Engineer: The target is a DUF3349 domain-containing protein from a Gammaproteobacteria bacterium.

Target sequence: MSNTQNSELERRVDEVLFYIWDPFGFKGEPFARTEYRNYVEEVLNCLQDAKSANELTALLIDIVENRMGLVFSPEKSQTVGKLLFRHKKTIESET

Starting nanobody, numbered sequentially along the chain: DVQLVESGGGLVQPGGSLRLSCAASESLSSSDVMAWYRQGPGEQRELVAVIFSRGHIYYADSVKGRFTISRDNAKNMVYLLMSNLRPEDTAVYYCNRLNSRPWGQGTQVTVSS

Modelled complex:
């Protein structure tokens, strides 16, 4: 994956975590925009090596339970994991 | 590294008020994002309120209009003023930096009719 492709994937990860995953429930409030950024690099690194969406799902669940200290829908984390994996595949298929 | 100790819980009737306190063992940075969470009997832990470094405040929909979060950086304190309490507010309440572990012991709030 090229540097340009990595930058675009990173941007999509940052947006998906805040606007779609959102375990804290900030619902897009601008003052909370950066509160998931601590996880972006780790999710991106996992995504680059992932063979399936399952690895992303497991990481997202781990972050919620073991770092945020919340319980959040594992189904929602699975949906987000699949979405992130699809973004990776879409970017990899672009010229 | 910062230890946070919650206090001020107790038994209260519906419609009553309580003020919870959160004391930090070290100076809190004005840039720390501080939060109250709660966990009810048989329930999962949930976010209740957040006070951001620039003073913006977020409340969960279930407590909006009834709870007030505040901080006093000079005293290393964070507060949660709870008004018009309902049986559903019965929980152990925890204070922490957002995205931080470990959790303290919390303080029990019981709203009983």
């Amino acid at each position: 994956m090229s540097n340009t492709q990595n930058s675009e994937l990173e941007r999509r990860v940052d947006e998906v975590l805040f606007y779609i995953w959102d375990p804290f429930g900030f619902k897009g409030e601008p003052f909370a925009r950066t509160e998931y950024r601590n996880y972006v690099e780790e999710v991106l690194n996992c995504l680059q090596d992932a063979k399936s969406a399952n690895e992303l799902t497991a990481l997202l669940i781990d972050i919620v339970e073991n770092r945020m200290g919340l319980v959040f829908s594992p189904e929602k984390s699975q949906t987000v994991g699949k979405l992130l994996f699809r973004h990776k595949k879409t970017i990899e298929s672009e010229t | 590294d910062v230890q946070l100790v919650e206090s001020g819980g107790g038994l209260v009737q519906p419609g009553g008020s309580l003020r919870l306190s959160c004391a930090a063992s070290e100076s809190l940075s004005s840039s720390d994002v501080m939060a109250w969470y709660r966990q009810g009997p048989g329930e999962q832990r949930e976010l209740v309120a957040v006070i951001f470094s620039r003073g913006h405040i977020y409340y969960a929909d279930s407590v909006k209009g009834r709870f007030t979060i505040s901080r006093d950086n000079a005293k290393n304190m964070v507060y949660l003023l709870m008004s018009n309490l309902r049986p559903e507010d019965t929980a152990v309440y925890y204070c922490n930096r957002l995205n931080s572990r470990p959790w303290g012991q919390g303080t029990q709030v019981t709203v009983s009719s």

Analyst: All structures and outcomes here are computed predictions about the interface, not measurements.

Engineer: Briefly: Tyr58Asn/Asn99Gly/Ser100Gln and binding?

Analyst: Predicted to impair it badly. In the parent, CDR2's Tyr58 hydrogen-bonds to the target's Gly25 backbone and rests against its Phe26. In CDR3, Asn99 bonds to target Tyr39 and the Glu35 backbone, while Ser100 grazes target Arg67. The variant has no reliable pose, and no single mutation can be blamed.

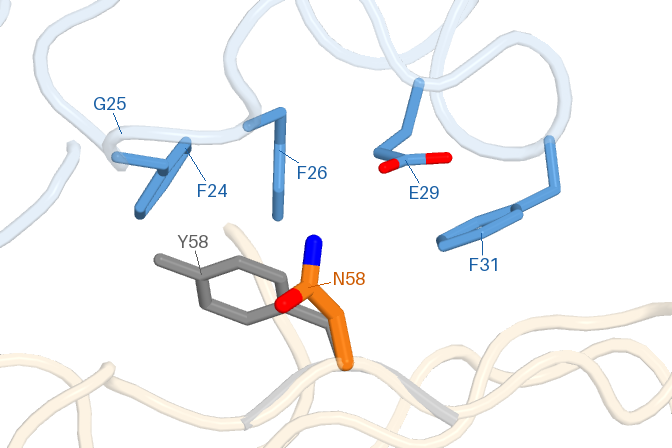
Tyr58Asn near target Gly25 and Phe26, overlaid on the parent's pose, with the old side chain gray, the new one orange and target residues blue. Here and below, any dashes link polar atoms that lie close in one sampled model; the description keeps to bonds found in a majority of the models.

Engineer: Before I put Val33Gly/Ile57Lys/Arg101Tyr on the order sheet, does it hurt binding?

Analyst: Yes, predicted binding suffers. Val33 in CDR1 and Ile57 in CDR2 only brush the target, but CDR3's Arg101 hydrogen-bonds to the backbone of target Glu65 and Asn66. Tyrosine may not reproduce those bonds, though the pose is too uncertain to tell.

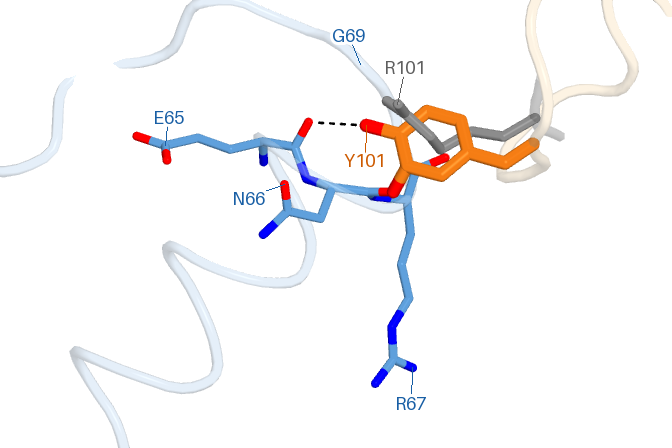
Arg101Tyr beside target Glu65, Asn66 and Arg67.

Engineer: What's the binding outcome of Asn99Tyr?

Analyst: A large predicted reduction, with no dependable pose. The small amide lies against target Phe24 and Tyr39, bonding to the latter and to the Glu35 backbone. A bulky ring probably cannot fit that arrangement.

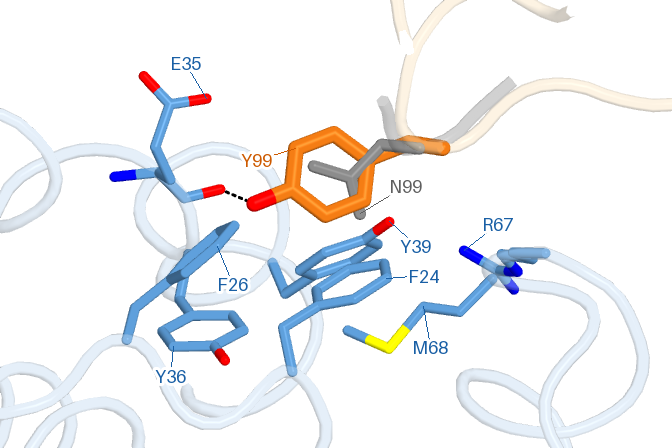
Asn99Tyr among target Phe24, Glu35 and Tyr39.

Engineer: Briefly: Phe52Met and binding?

Analyst: It sharply impairs predicted binding. This CDR2 ring nestles among target Phe26, Phe31, Ala32 and Glu35. In this parent, flexible methionine may be a poor substitute for aromatic packing, but there is no trustworthy pose to check.

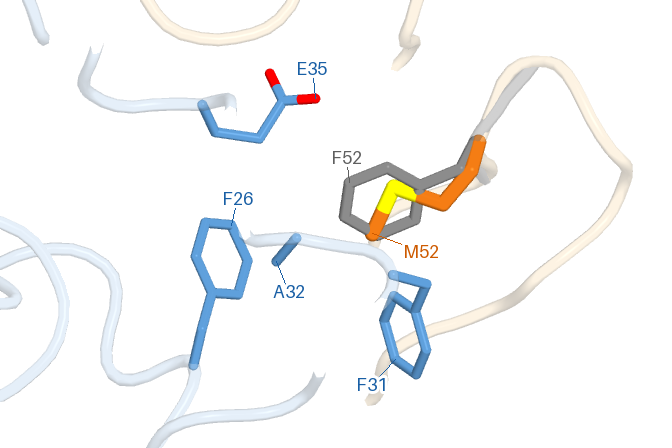
Phe52Met with target Phe26, Phe31, Ala32 and Glu35.

Engineer: Before I order His56Asn/Leu98Val/Asn99Ser, does it hurt binding?

Analyst: Yes, modelled binding suffers greatly. CDR2's His56 leans on target Phe31, and CDR3's Leu98 on target Phe24, Phe26 and Glu35. Shortening both, along with the hydrogen-bonding Asn99, plausibly removes too much support. The new contacts are unresolved.

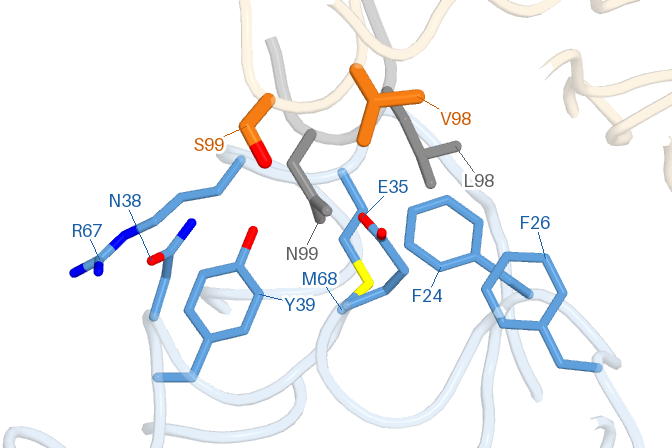
Asn99Ser and Leu98Val near target Phe24, Phe26 and Tyr39.

Engineer: What's the outcome of Tyr58Asn alone?

Analyst: A reduction in predicted binding, without a settled pose. Asparagine is probably too short to replace tyrosine's reach to target Gly25 and Phe26. The first round's drop is larger, suggesting that its CDR3 mutations add harm.

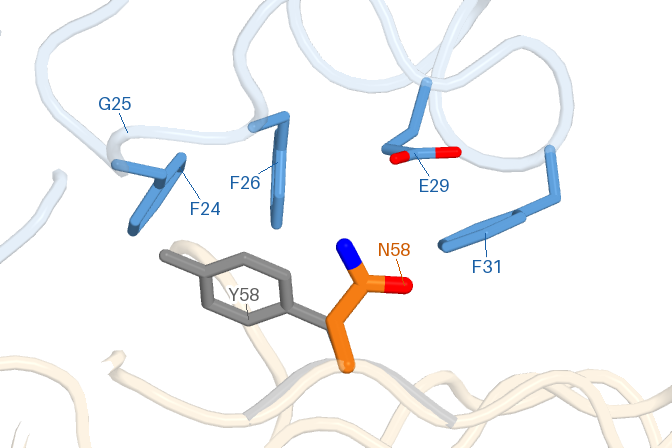
Tyr58Asn beside target Gly25, Phe26 and Glu29.

Engineer: Briefly: Val33Arg/Tyr58Lys/Ser100Gly and binding?

Analyst: Predicted to improve it, so this becomes the parent. Arg33 forms a salt bridge with target Glu35, which valine hardly reaches. Lys58 gives up the bond to target Gly25 but still lies along Phe26 and pairs with Glu29. Gly100 makes a backbone-to-backbone hydrogen bond with target Arg67, perhaps helped by glycine's flexibility. Binder Asp61 loses its salt bridge to target Lys27. Long, positive side chains seem to suit these glutamates, though the three mutations share the credit.

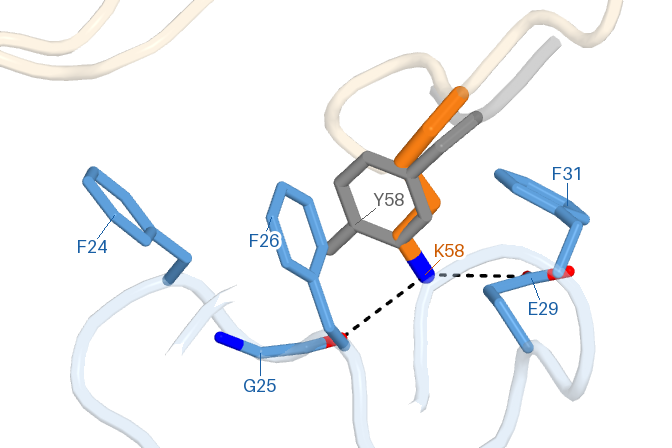
Tyr58Lys with target Phe26 and Glu29.

Engineer: Before His56Asn/Leu98Ala/Gly100Phe goes on the order sheet, does it hurt binding?

Analyst: Yes, severely in the prediction, and no clear pose emerges. It trims side chains that cover target Phe31, Phe24 and Phe26, and adds a ring where the binder's backbone meets target Arg67. Any of these could contribute.

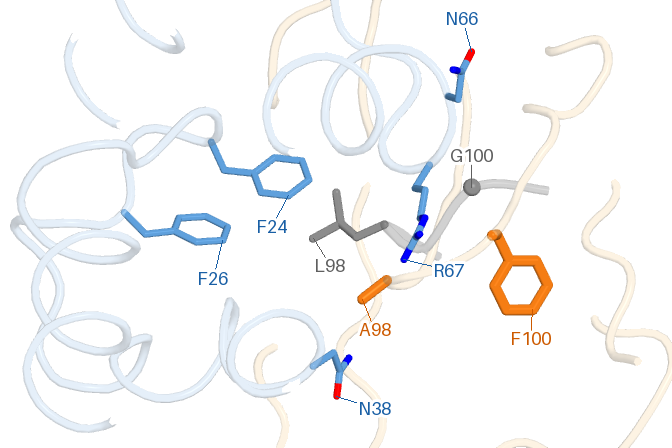
Leu98Ala and Gly100Phe near target Phe24, Phe26 and Arg67.

Engineer: What's the binding outcome of Leu98Val?

Analyst: A steep predicted reduction, with the placement uncertain. Leucine reaches target Phe24 and Phe26. With this parent's surrounding residues, the shorter valine probably cannot maintain that packing.

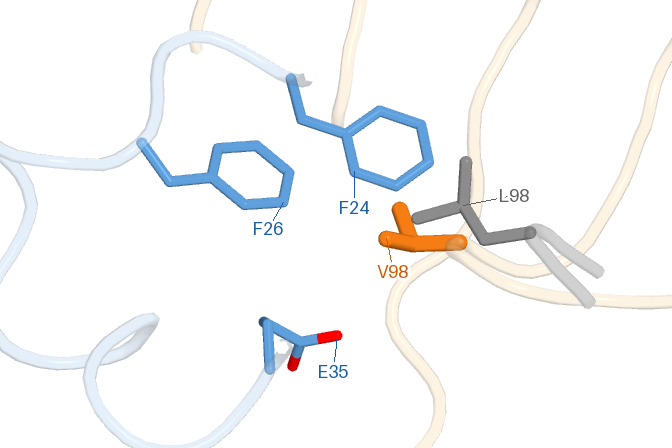
Leu98Val beside target Phe24, Phe26 and Glu35.

Engineer: Briefly: Val50Ala and binding?

Analyst: No real effect is predicted, so the parent stays. This CDR2 position lets go of target Phe26 and the pose shifts. Binder Lys58 loses its salt bridge, while Arg33 gains a hydrogen bond to target Tyr39, so gains may offset losses.

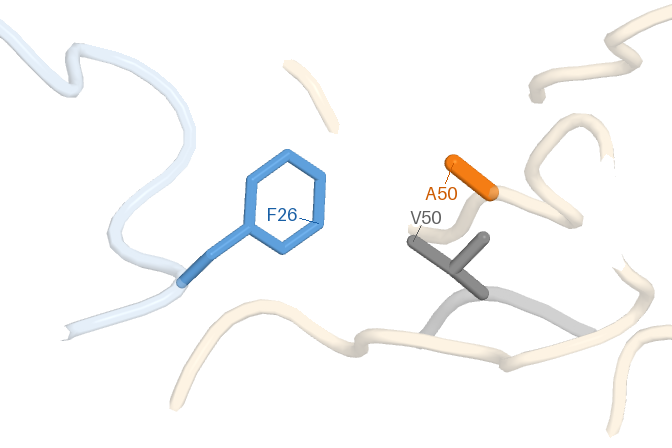
Val50Ala next to target Phe26.

Engineer: Before I order Val50Ile/Leu98Val/Asn99Arg, does it hurt binding?

Analyst: No, it is actually predicted to help, and all three carry forward. The pose shifts: position 50 moves from target Phe26 to Phe24, and position 98 leaves those rings for target Met68. Asn99 makes only glancing contact in this parent, as does its replacement. Binder Arg33 adds hydrogen bonds to target Tyr39 and the Glu35 backbone. The larger Ile50 may cover what Val98 vacates, which could explain why valine is tolerated here, but no variant isolates that.

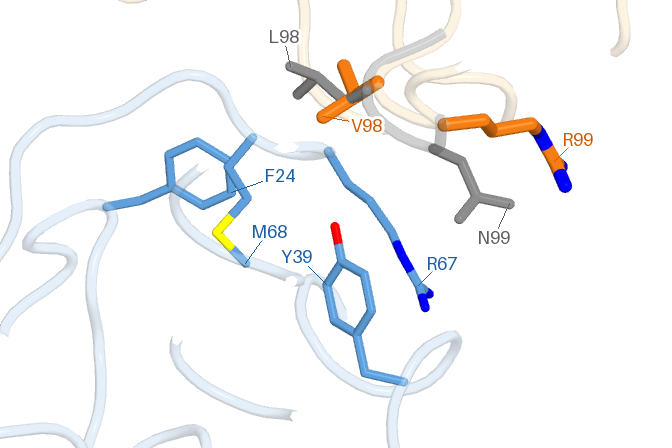
Leu98Val and Asn99Arg near target Phe24, Arg67 and Met68, with the earlier binder overlaid on the new pose.

Engineer: What's the binding outcome of Phe52Met on this parent?

Analyst: A predicted improvement, and it is kept. Phenylalanine here touches target Phe24, Phe26 and Glu35, having already lost Phe31. Methionine contacts target Phe26, Glu29, Ala32 and Glu35. In the framework, Gln44 regains target Val71 and Arg45 bonds to the target's Gly69 backbone, although binder Arg54 and Lys58 each lose a hydrogen bond. A flexible chain seems to suit the shifted pose, so a mutation's earlier failure need not hold once its neighbours change.

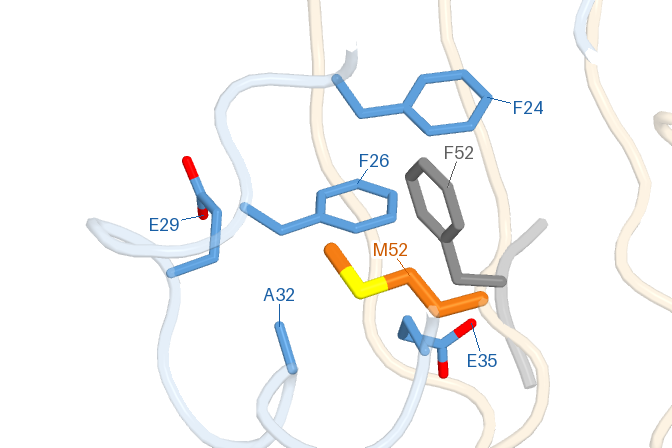
Phe52Met among target Phe26, Glu29, Ala32 and Glu35.

Engineer: Briefly: Ile50Val/Arg54Glu/His56Asn and binding?

Analyst: Expected to impair it heavily, leaving no credible pose. Ile50 now covers target Phe24 and Phe26, and His56 covers target Phe31, so smaller residues may loosen that packing. CDR2's Arg54 only skims the surface, but glutamate there could repel target Glu35.

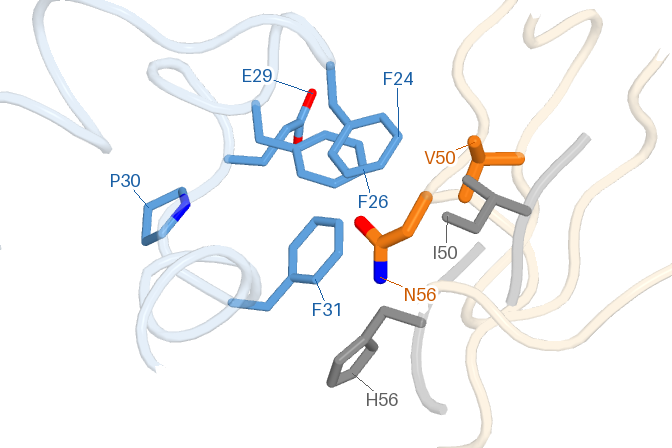
Ile50Val and His56Asn with target Phe24, Phe26 and Phe31.

Engineer: Before I put Arg33Ile/His56Leu/Arg99Tyr on the order sheet, does it hurt binding?

Analyst: Yes, computed binding suffers badly. Ile33 loses arginine's salt bridge and hydrogen bonds at target Glu35 and Tyr39. Position 56 trades target Phe31 for Glu29. Tyr99 reaches target Asn38 and Tyr39 but lacks the backbone bond that Arg99 now makes with target Arg67. The new contacts apparently do not cover the losses.

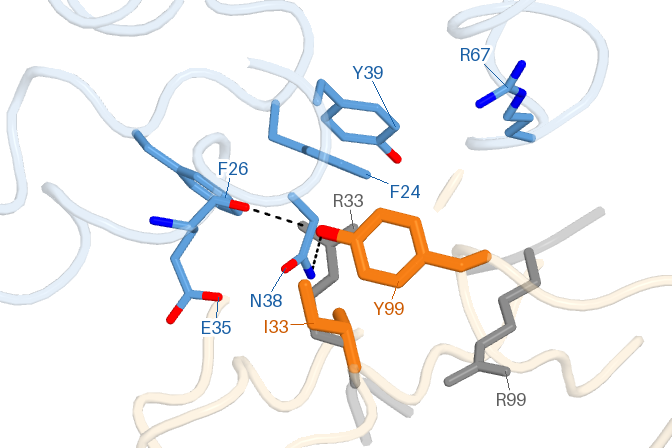
Arg33Ile and Arg99Tyr near target Glu35, Asn38, Tyr39 and Arg67.

Engineer: What's the binding outcome of Arg33Leu/Arg54Lys/Arg99Lys?

Analyst: No meaningful predicted shift, and the parent stays. Leu33 gives up the polar network but settles against target Phe26. Both lysines make only faint contact, and position 99 loses its backbone bond. Hydrophobic packing may compensate, though leucine is not tested alone.

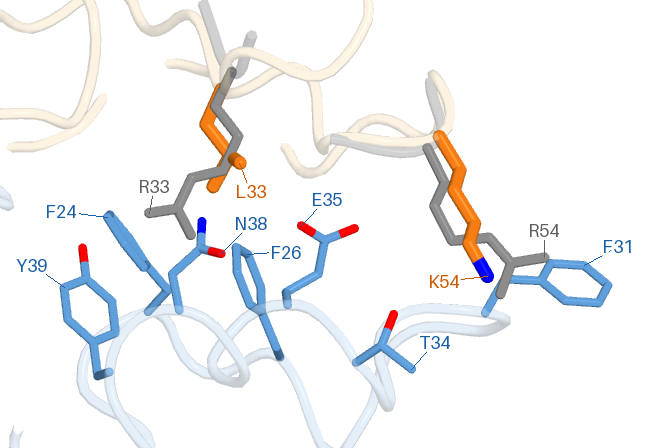
Arg33Leu and Arg54Lys with target Phe26, Thr34 and Glu35.

Engineer: Briefly: Arg33Val and binding?

Analyst: It greatly impairs modelled binding. Valine scarcely reaches target Glu35, and binder Arg99 loses its bond to target Arg67. Like isoleucine, valine branches close to the backbone and supplies neither arginine's bonds nor leucine's packing, which probably explains the drop.

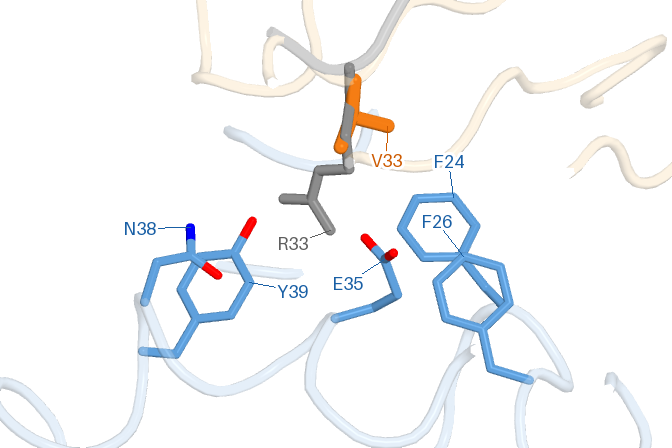
Arg33Val beside target Phe26, Glu35 and Tyr39.

Engineer: Before I order Lys58His, does it hurt binding?

Analyst: Yes, predicted binding falls a long way, and the pose is undetermined. Lysine runs along target Gly25 and Phe26 to a salt bridge with Glu29. Histidine, shorter and mostly uncharged, is unlikely to do both jobs.

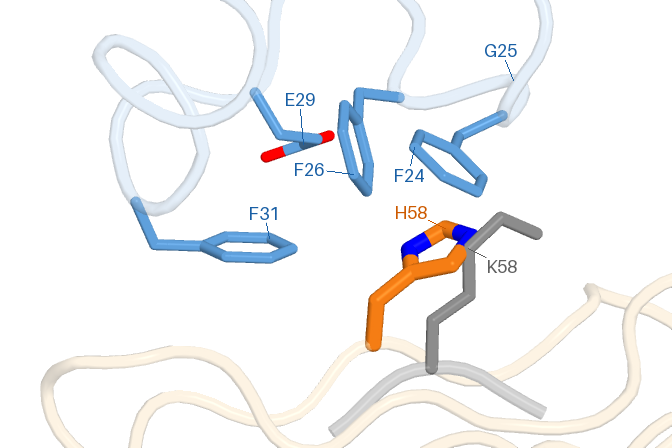
Lys58His near target Gly25, Phe26 and Glu29.

Engineer: Which design comes out best?

Analyst: The one carrying Val33Arg/Val50Ile/Phe52Met/Tyr58Lys/Leu98Val/Asn99Arg/Ser100Gly. It is predicted to bind far better than the start, with a confidently modelled interface.

Final sequence: DVQLVESGGGLVQPGGSLRLSCAASESLSSSDRMAWYRQGPGEQRELVAIIMSRGHIKYADSVKGRFTISRDNAKNMVYLLMSNLRPEDTAVYYCNRVRGRPWGQGTQVTVSS

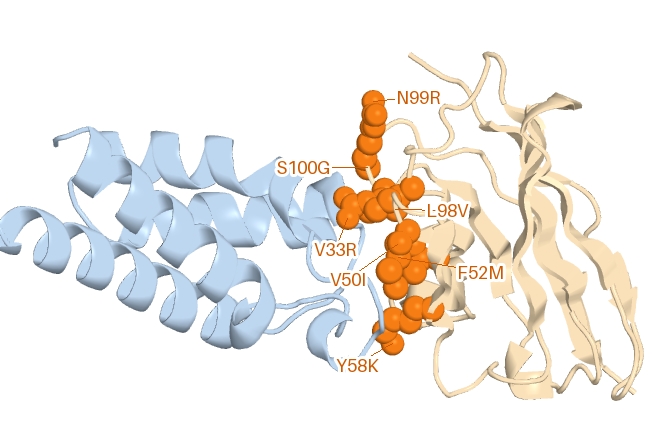
The final complex, with the target pale blue, the binder pale orange and side chains that differ from the start as orange spheres.

Engineer: So what does this target want from a binder?

Analyst: The predictions favor hydrophobic cover for target Phe24 and Phe26, flanked by long, positive side chains: Arg33 for target Glu35 and Tyr39, and Lys58 for target Glu29. Leucine may be an alternative at 33. The cover comes from binder Ile50, Met52 and Val98, with framework Leu47. These are best treated as a set, since Met52 and Val98 each lower predicted binding when introduced alone into earlier parents.

Binder Arg99 and Gly100 hold target Arg67 through their backbones, while framework Tyr37, Gln44, Arg45 and Trp103 meet the target's stretch from Met68 to Val71.

The predictions disfavor valine, and probably isoleucine, at binder position 33, asparagine or histidine at 58, and tyrosine at 99. Keeping His56 against target Phe31 and avoiding bulk at 100 also look prudent, though that evidence comes only from combined mutations.